The surface that this nanobody covers on 4a-hydroxytetrahydrobiopterin dehydratase from Mesonia is built from a glutamate-bearing loop, neighbouring strands and the end of the last helix in the sequence shown. It offers a mixture of acidic side chains, hydrophobic patches and exposed backbone. All structures here are computed, and each mutation is judged by a model's score for the interface, with nothing measured in the laboratory.

Target sequence: MSKLSETEINKRLEKLEGWQFEQNSIQTKFEFENFKETFSIMTRIAFEAEAQQHHPEWTNVFNTLSISLSTHDAGGVTEKDFKMAETIEKLIQTS

Starting nanobody: QVQLQESGGGLVQAGDSLRLSCAASGRTYILYTVGWFRQAPGKEREFVAGINWRLDNTHYADFVKGRFTISRDNVKNTVYLQMNSLKPEDTAVYYCAAAKKSSNFEDEEKYDYWGQGTQVTVSS

A model of the two together, with the target as the first chain:
Amino acid sequence: MSKLSETEINKRLEKLEGWQFEQNSIQTKFEFENFKETFSIMTRIAFEAEAQQHHPEWTNVFNTLSISLSTHDAGGVTEKDFKMAETIEKLIQTS
Amino acid sequence: QVQLQESGGGLVQAGDSLRLSCAASGRTYILYTVGWFRQAPGKEREFVAGINWRLDNTHYADFVKGRFTISRDNVKNTVYLQMNSLKPEDTAVYYCAAAKKSSNFEDEEKYDYWGQGTQVTVSS
Repeated sequence: MSKLSETEINKRLEKLEGWQFEQNSIQTKFEFENFKETFSIMTRIAFEAEAQQHHPEWTNVFNTLSISLSTHDAGGVTEKDFKMAETIEKLIQTS
Repeated sequence: QVQLQESGGGLVQAGDSLRLSCAASGRTYILYTVGWFRQAPGKEREFVAGINWRLDNTHYADFVKGRFTISRDNVKNTVYLQMNSLKPEDTAVYYCAAAKKSSNFEDEEKYDYWGQGTQVTVSS
């Protein structure tokens, strides 16, 4: 799996406006209505992460969920990270 | 799923300031962008300013020229448009709009939710 250049990352991010490239990762933050909803979304993301065998680095504080995606073995951001980000966005839109 | 309510419009004199507010309610976490548009009598609705809901990136129409500032208070789920140095040509109904898909800020057709509008009238 090839590491994407910053130019390629920024081009992809044009279609993923809720995410930014920072610290060699793509990152976003969600603010939900309450903790129950936040944890429910995290559970759905966890199942998809296991299915894709690609797991996010994330932090939950009450109703907020911060997510960082990178591919350790590639030393940066890869197509796997964008696939997971797109999966997460789909889950948010349909939840 | 998302409702938008504008406030803060009114009648002011040229050179004055106003702050418009857009309160968002409902499933606001699905939003990508909130923008302000305006429509003067007899004209097409035009983009004024936009802010990325999650990242707070901003974008302004060229005619703003640093006079307006868009900002967000995530605790209140409210977006503000601070309008300074108002001119008679700023007279319009100002609309708050929100998009649930990734899109550029200026593309009116990508906005899924719209408020009812608030009248701003700037007398000379």

Residues are numbered sequentially along each chain, without an antibody numbering scheme. At the outset, the binder's CDR1 reaches the target's helix end around I92 and Q93, CDR2 lies over target G18, Q20 and F30, and all three CDRs touch target E17. Each candidate is made from the best design so far, called the template, and compared with it.

The first candidate carries F105L in CDR3, which is predicted to be neutral. The phenylalanine has no steady contact with the target, and the leucine only grazes target E17, while binder Y32 stops resting against that residue. Position 105 appears too peripheral for this exchange of hydrophobic side chains to matter, and the template keeps F105.

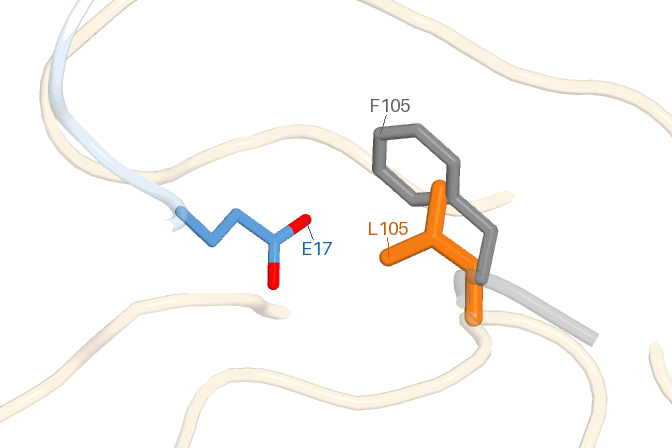
F105L beside target E17, with the old side chain in gray, the new one in orange and the target in blue. Each close-up shows one of several predicted models, with close polar atoms joined by dashes; only those that persist from model to model count as bonds in the text.

N52L, in CDR2, is expected neither to help nor to hurt. The asparagine hydrogen-bonds to the backbone of target E17, whereas the similarly sized but nonpolar leucine lies against that residue. The new packing may roughly repay the lost bond. The starting design remains the template.

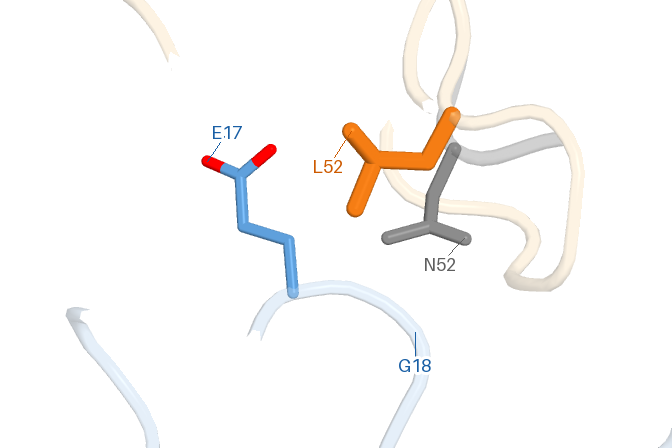
N52L with target E17 and G18.

The CDR1 pair Y29W and Y32K is predicted to be beneficial. Binder Y29 lies against target F32, E37 and I92 and hydrogen-bonds to E37; the broader tryptophan ring settles on target F32 and E33 instead. Binder Y32 touches target E17 and hydrogen-bonds to E89, while the lysine forms a salt bridge with E89 and a hydrogen bond to the E17 backbone. That backbone also gains a bond from binder R54 and loses one from binder S103. A positive charge suits this acidic site and a large ring suits the neighbouring phenylalanine, but the gain cannot be assigned to either mutation alone. Both enter the template.

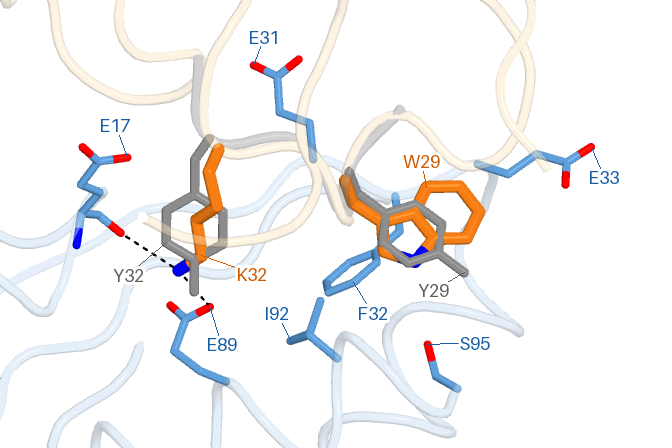
Y29W and Y32K among target residues including E17, F32, E33 and E89.

With W29K, the candidate is predicted to bind far worse. The tryptophan covers target F32 and E33, and with lysine in its place the model finds no reliable way to dock the nanobody. Although glutamates lie nearby, a thin, flexible cation is probably a poor substitute for the flat surface that tyrosine or tryptophan presents to target F32. W29 stays.

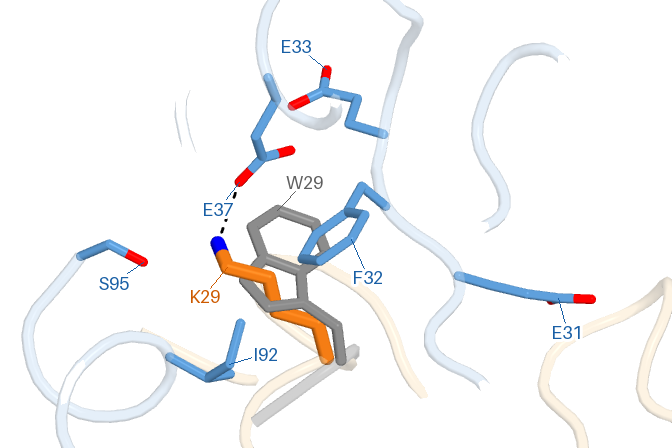
W29K near target F32, E33 and E37.

Combining K32N in CDR1 with R54K in CDR2 has a strongly negative predicted effect. In the template, both binder residues form salt bridges with target E89 and bond to the E17 backbone. R54 also lies against target G18 and F30 and hydrogen-bonds to T28. The candidate has no dependable pose from which to read new contacts. Asparagine removes a charge, and lysine retains one but lacks arginine's flat, multiply bonding guanidinium group. Either change or both could be responsible, and neither is kept.

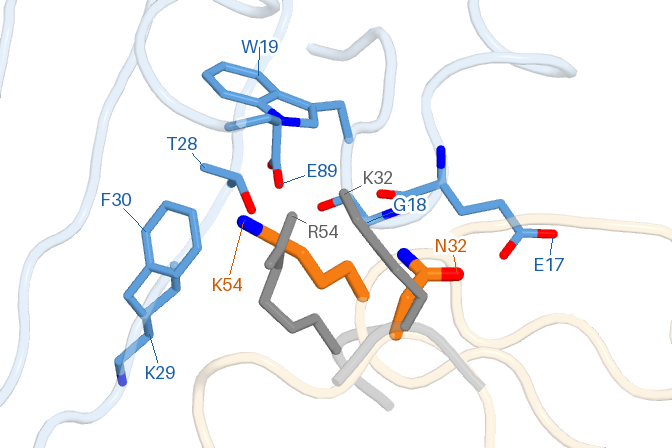
R54K and K32N laid onto the template's pose, near target E17, T28, F30 and E89.

I30Q, in CDR1, is expected to help. The isoleucine touches target I92 and bonds to target Q93 through its own backbone. Glutamine keeps that backbone bond, lies against Q93 and adds hydrogen bonds to the backbone of target I92, Q93 and S95. Carbonyl groups at the end of a helix lack their usual partners, so a side-chain amide can plausibly satisfy them where a hydrocarbon cannot. Q30 joins the template.

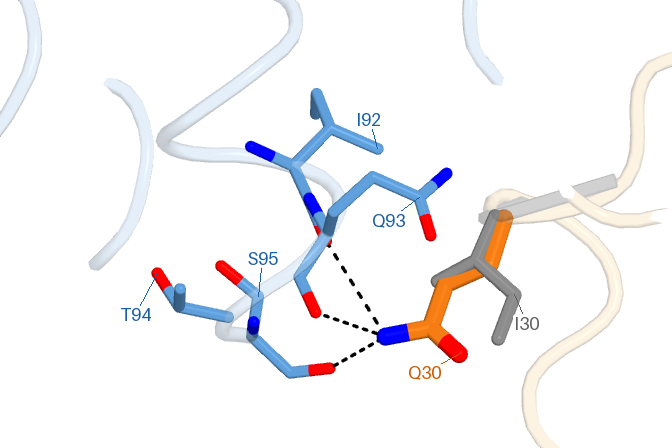
I30Q beside target I92, Q93, T94 and S95.

R54P, in CDR2, is predicted to be strongly deleterious. It removes the arginine that links target E17, G18, T28, F30 and E89, and no convincing complex emerges. Proline offers neither charge nor a hydrogen-bond donor, and its ring may also distort the loop. Together with the earlier candidate containing R54K, this suggests that the site depends on arginine, which is retained.

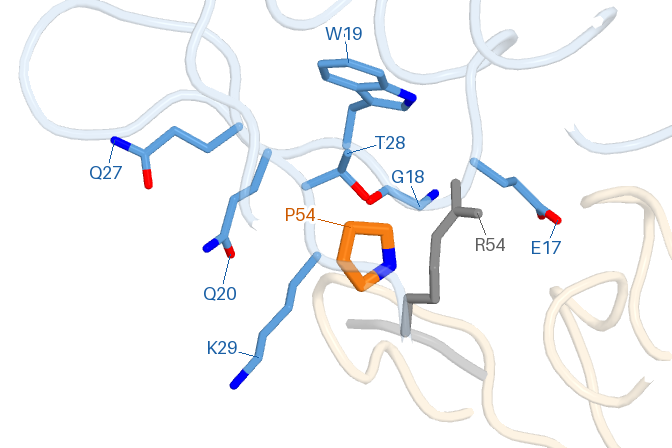
R54P laid onto the template's pose, near target E17, G18 and T28.

The candidate with R27Y in CDR1 is far inferior by the score. The arginine hydrogen-bonds to the backbone of target S95, while the tyrosine variant cannot be placed on the target with confidence. This is a large effect for so modest a contact. S95 ends the modelled chain, so attraction between the arginine and a terminal carboxylate may contribute. The template keeps R27.

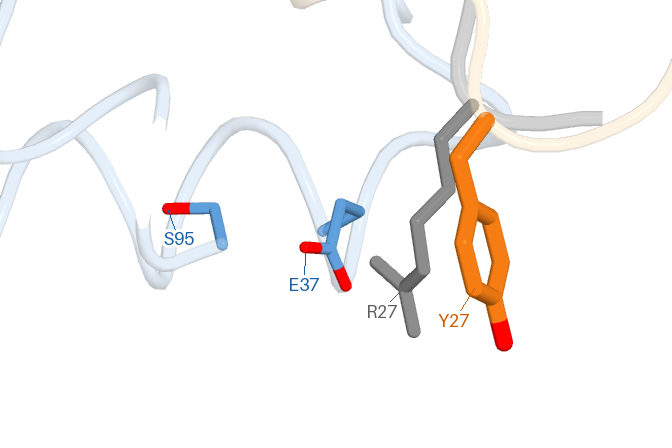
R27Y laid onto the template's pose, near target E37 and S95.

Q30H in CDR1 together with S102H in CDR3 is predicted to bind worse. Histidine at position 30 preserves most of glutamine's contacts but loses the side-chain bond to the backbone of target Q93. Position 102 rests against target E17 both before and after, and binder W29 gains a bond to the backbone of target S95. The rigid imidazole may fit the helix end less well than a flexible amide, although a cost from S102H cannot be excluded. Both mutations are dropped.

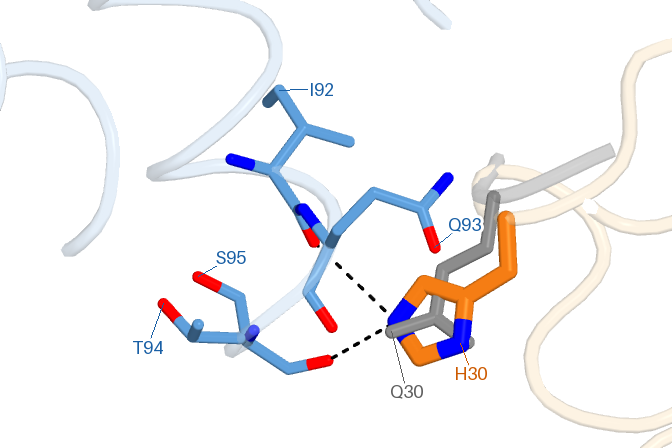
Q30H with target I92, Q93, T94 and S95.

Q30R is expected to hurt. Arginine still bonds to the backbone of target Q93 and S95, but no longer to that of I92. Binder W29 gains a bond to the S95 backbone, while binder K32 loses its packing against target E17 and binder T33 loses its hydrogen bond there. The longer side chain may shift CDR1 enough to loosen its hold on E17. Glutamine remains at position 30.

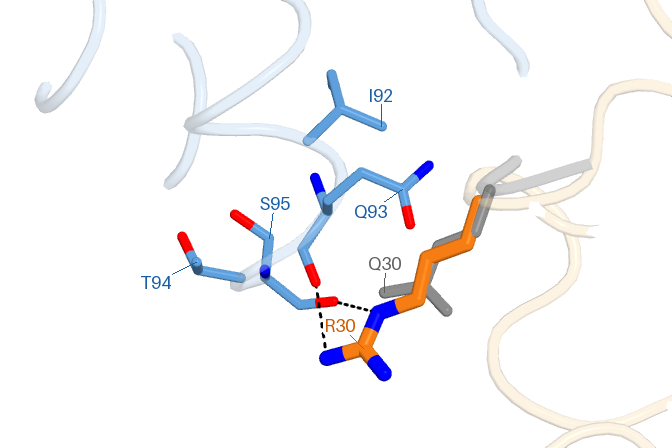
Q30R with target I92, Q93, T94 and S95.

For N52S in CDR2, the predicted effect is strongly positive. In the current template the asparagine makes only a glancing contact with target E17, whereas serine hydrogen-bonds to the glutamate side chain. Binder T33 switches from hydrogen-bonding with E17 to packing against it. A short hydroxyl-bearing residue probably leaves room for the carboxylate while giving it a well-placed donor, a combination that the earlier leucine could not offer. S52 is carried forward.

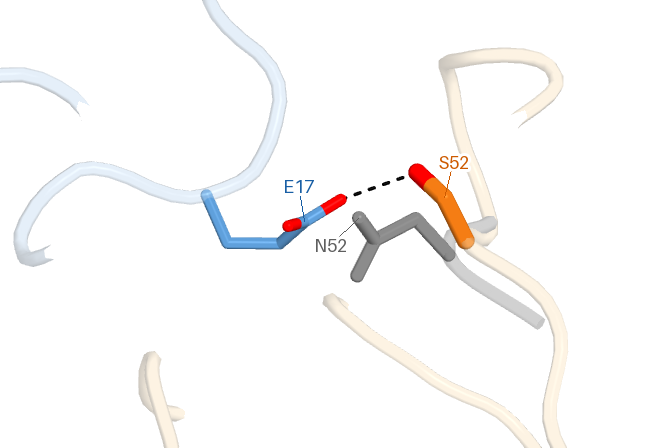
N52S beside target E17.

T33V, in CDR1, is predicted to be neutral. Valine has nearly the shape of threonine and rests against target E17 in the same way, while binder W29 picks up contact with target E37. With binder S52 now bonding to E17, the threonine hydroxyl appears dispensable. The template is unchanged.

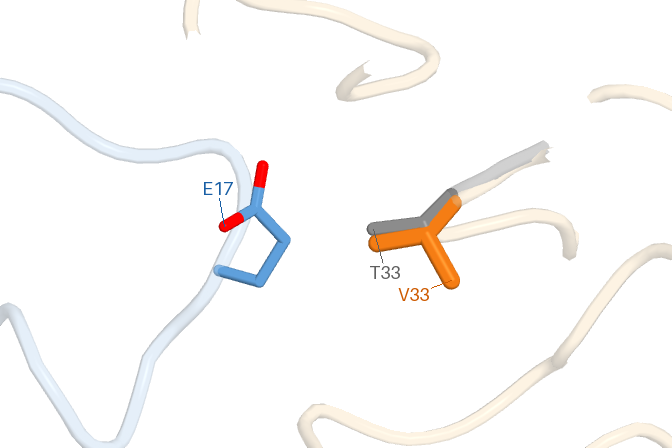
T33V beside target E17.

T33I likewise leaves predicted binding about the same. Isoleucine lies against target E17 just as threonine does, and its extra carbon finds no new partner. The position seems to accept any of these branched side chains, and T33 stays.

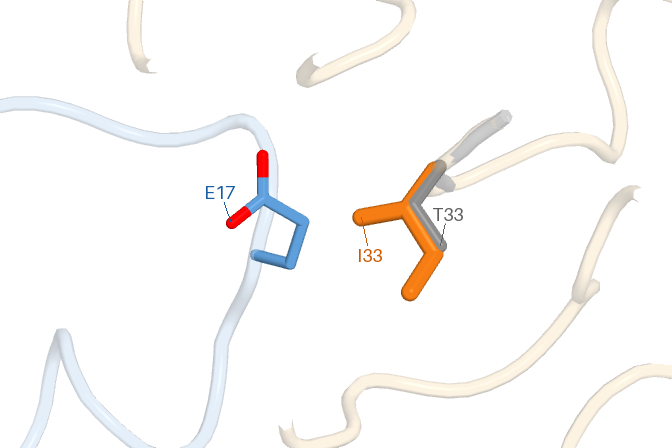
T33I beside target E17.

The candidate carrying K32V in CDR1 is level with the template by the score. Valine keeps the packing against target E17 but gives up lysine's bond to the E17 backbone and its salt bridge with target E89. Elsewhere, binder S52 and N57 gain contacts with E17 and binder W29 bonds to target S95, while binder Q30 loses some of its hold on target Q93. These adjustments may offset the loss, or the salt bridge may be worth little with binder R54 already engaging E89. K32 is retained, although its charge appears optional.

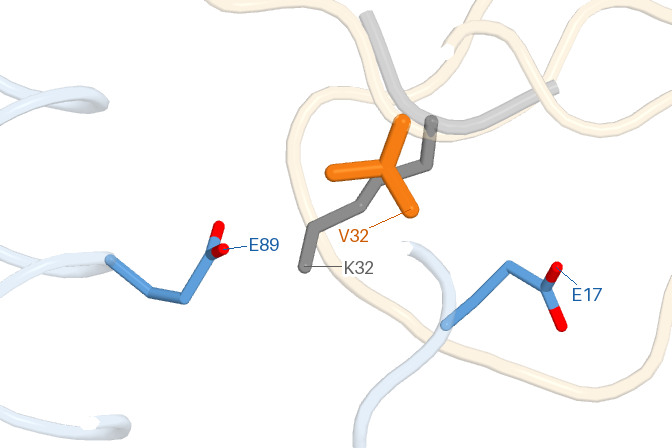
K32V with target E17 and E89.

R27N with K32S, both in CDR1, is predicted to bind much worse. The template's R27 touches target S95 and bonds to its backbone, and its K32 spans target E17 and E89. With short, uncharged residues at both positions, the model settles on no trustworthy arrangement. Since K32V is tolerated and R27Y is not, the loss of arginine is the likelier cause, but serine is not tested alone. Neither mutation is adopted.

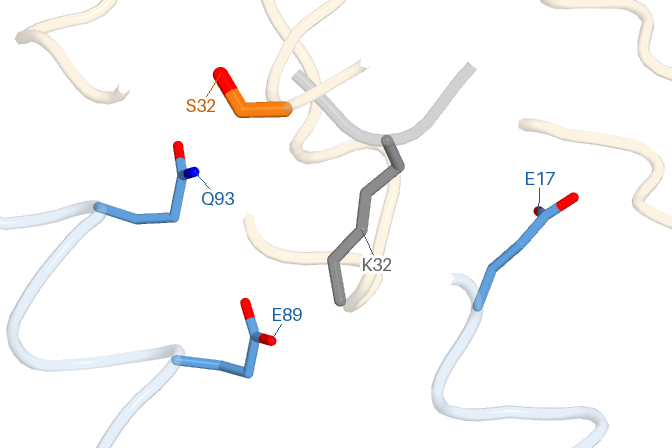
K32S near target E17, E89 and Q93.

R27G is expected to hurt severely. Glycine removes the side chain that holds target S95 and may make CDR1 more flexible, and the docking again becomes uncertain. Bulk alone cannot explain the losses at this position, since both a large ring and no side chain fare badly. Arginine's reach and charge are the more plausible requirement, and R27 remains.

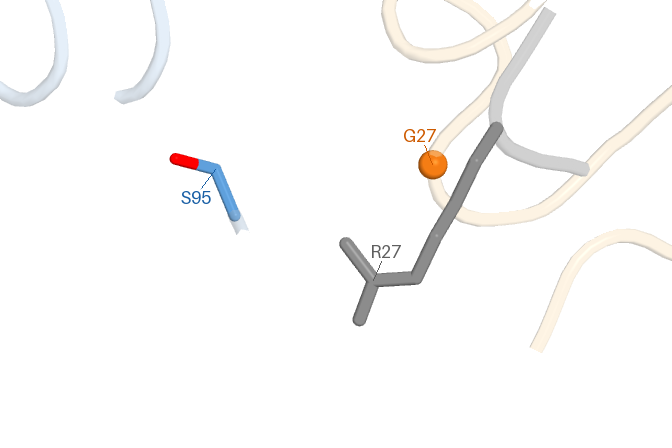
R27G near target S95.

L55S, in CDR2, is predicted to be strongly deleterious. Leucine covers target G18 and Q20, whereas serine leaves them and hydrogen-bonds to target E17. Binder S52 gains packing against E17 and binder T33 loses it. Glycine leaves an open patch of backbone that a nonpolar side chain can cover closely, and another bond to the already well-served E17 apparently cannot replace that fit. The template keeps L55.

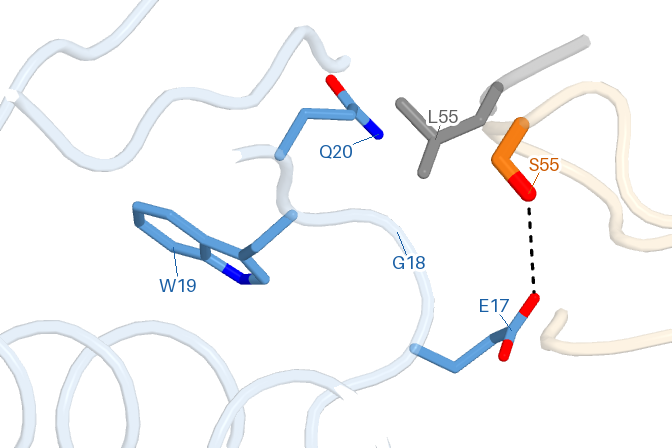
L55S with target E17, G18, W19 and Q20.

The CDR2 pair S52Y and L55Y is far inferior by the score. It replaces the serine bonded to target E17 and the leucine over target G18 and Q20, and the model yields no credible pose. Two large rings may crowd this closely fitted loop, although their separate effects are unknown. Neither is kept.

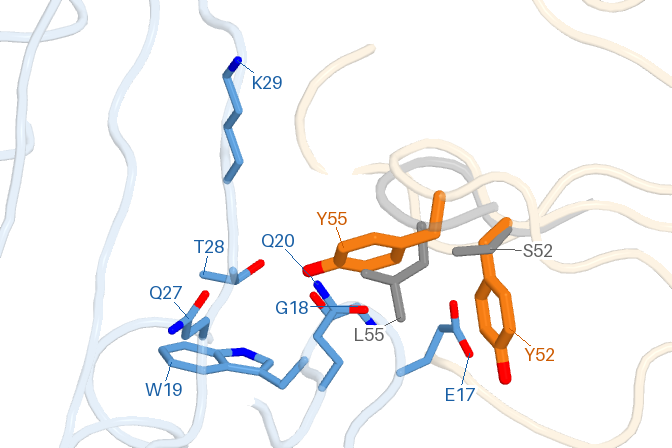
L55Y and S52Y laid onto the template's pose, near target E17, G18 and Q20.

The best design overall carries Y29W, I30Q, Y32K and N52S. It is predicted to bind far better than the starting nanobody, and its interface is modelled with confidence.

Final nanobody: QVQLQESGGGLVQAGDSLRLSCAASGRTWQLKTVGWFRQAPGKEREFVAGISWRLDNTHYADFVKGRFTISRDNVKNTVYLQMNSLKPEDTAVYYCAAAKKSSNFEDEEKYDYWGQGTQVTVSS

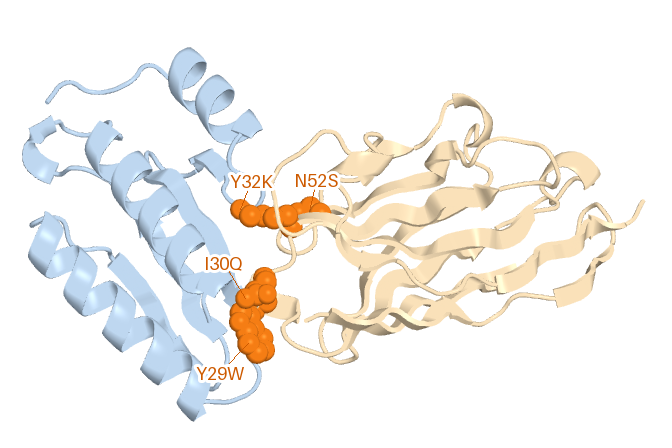
The whole final complex, with the target in pale blue, the binder in pale orange and the side chains that differ from the start as orange spheres.

For this target, the predictions favor a binder that holds both the E17 loop and the helix end. On the loop side, they favor a small hydrogen-bond donor, serine, at binder position 52 facing target E17, and leucine at 55 over target G18 and Q20. Arginine at 54 ties that loop to target T28, F30 and E89. Toward the helix end, they favor arginine at 27 against target S95, an aromatic ring at 29 on target F32, and glutamine at 30 for the exposed backbone of target I92 and Q93. Binder positions 32, 33 and 105 are more permissive: lysine or valine serves at 32, threonine, valine or isoleucine at 33, and phenylalanine or leucine at 105.

The changes to avoid, by these predictions, are replacing either interface arginine, removing the ring at 29, putting arginine at 30, shrinking 55 to serine and placing large rings at 52 and 55 together. Despite the target's acidic side chains, an added positive charge or hydrogen bond is not expected to help when it costs a close fit.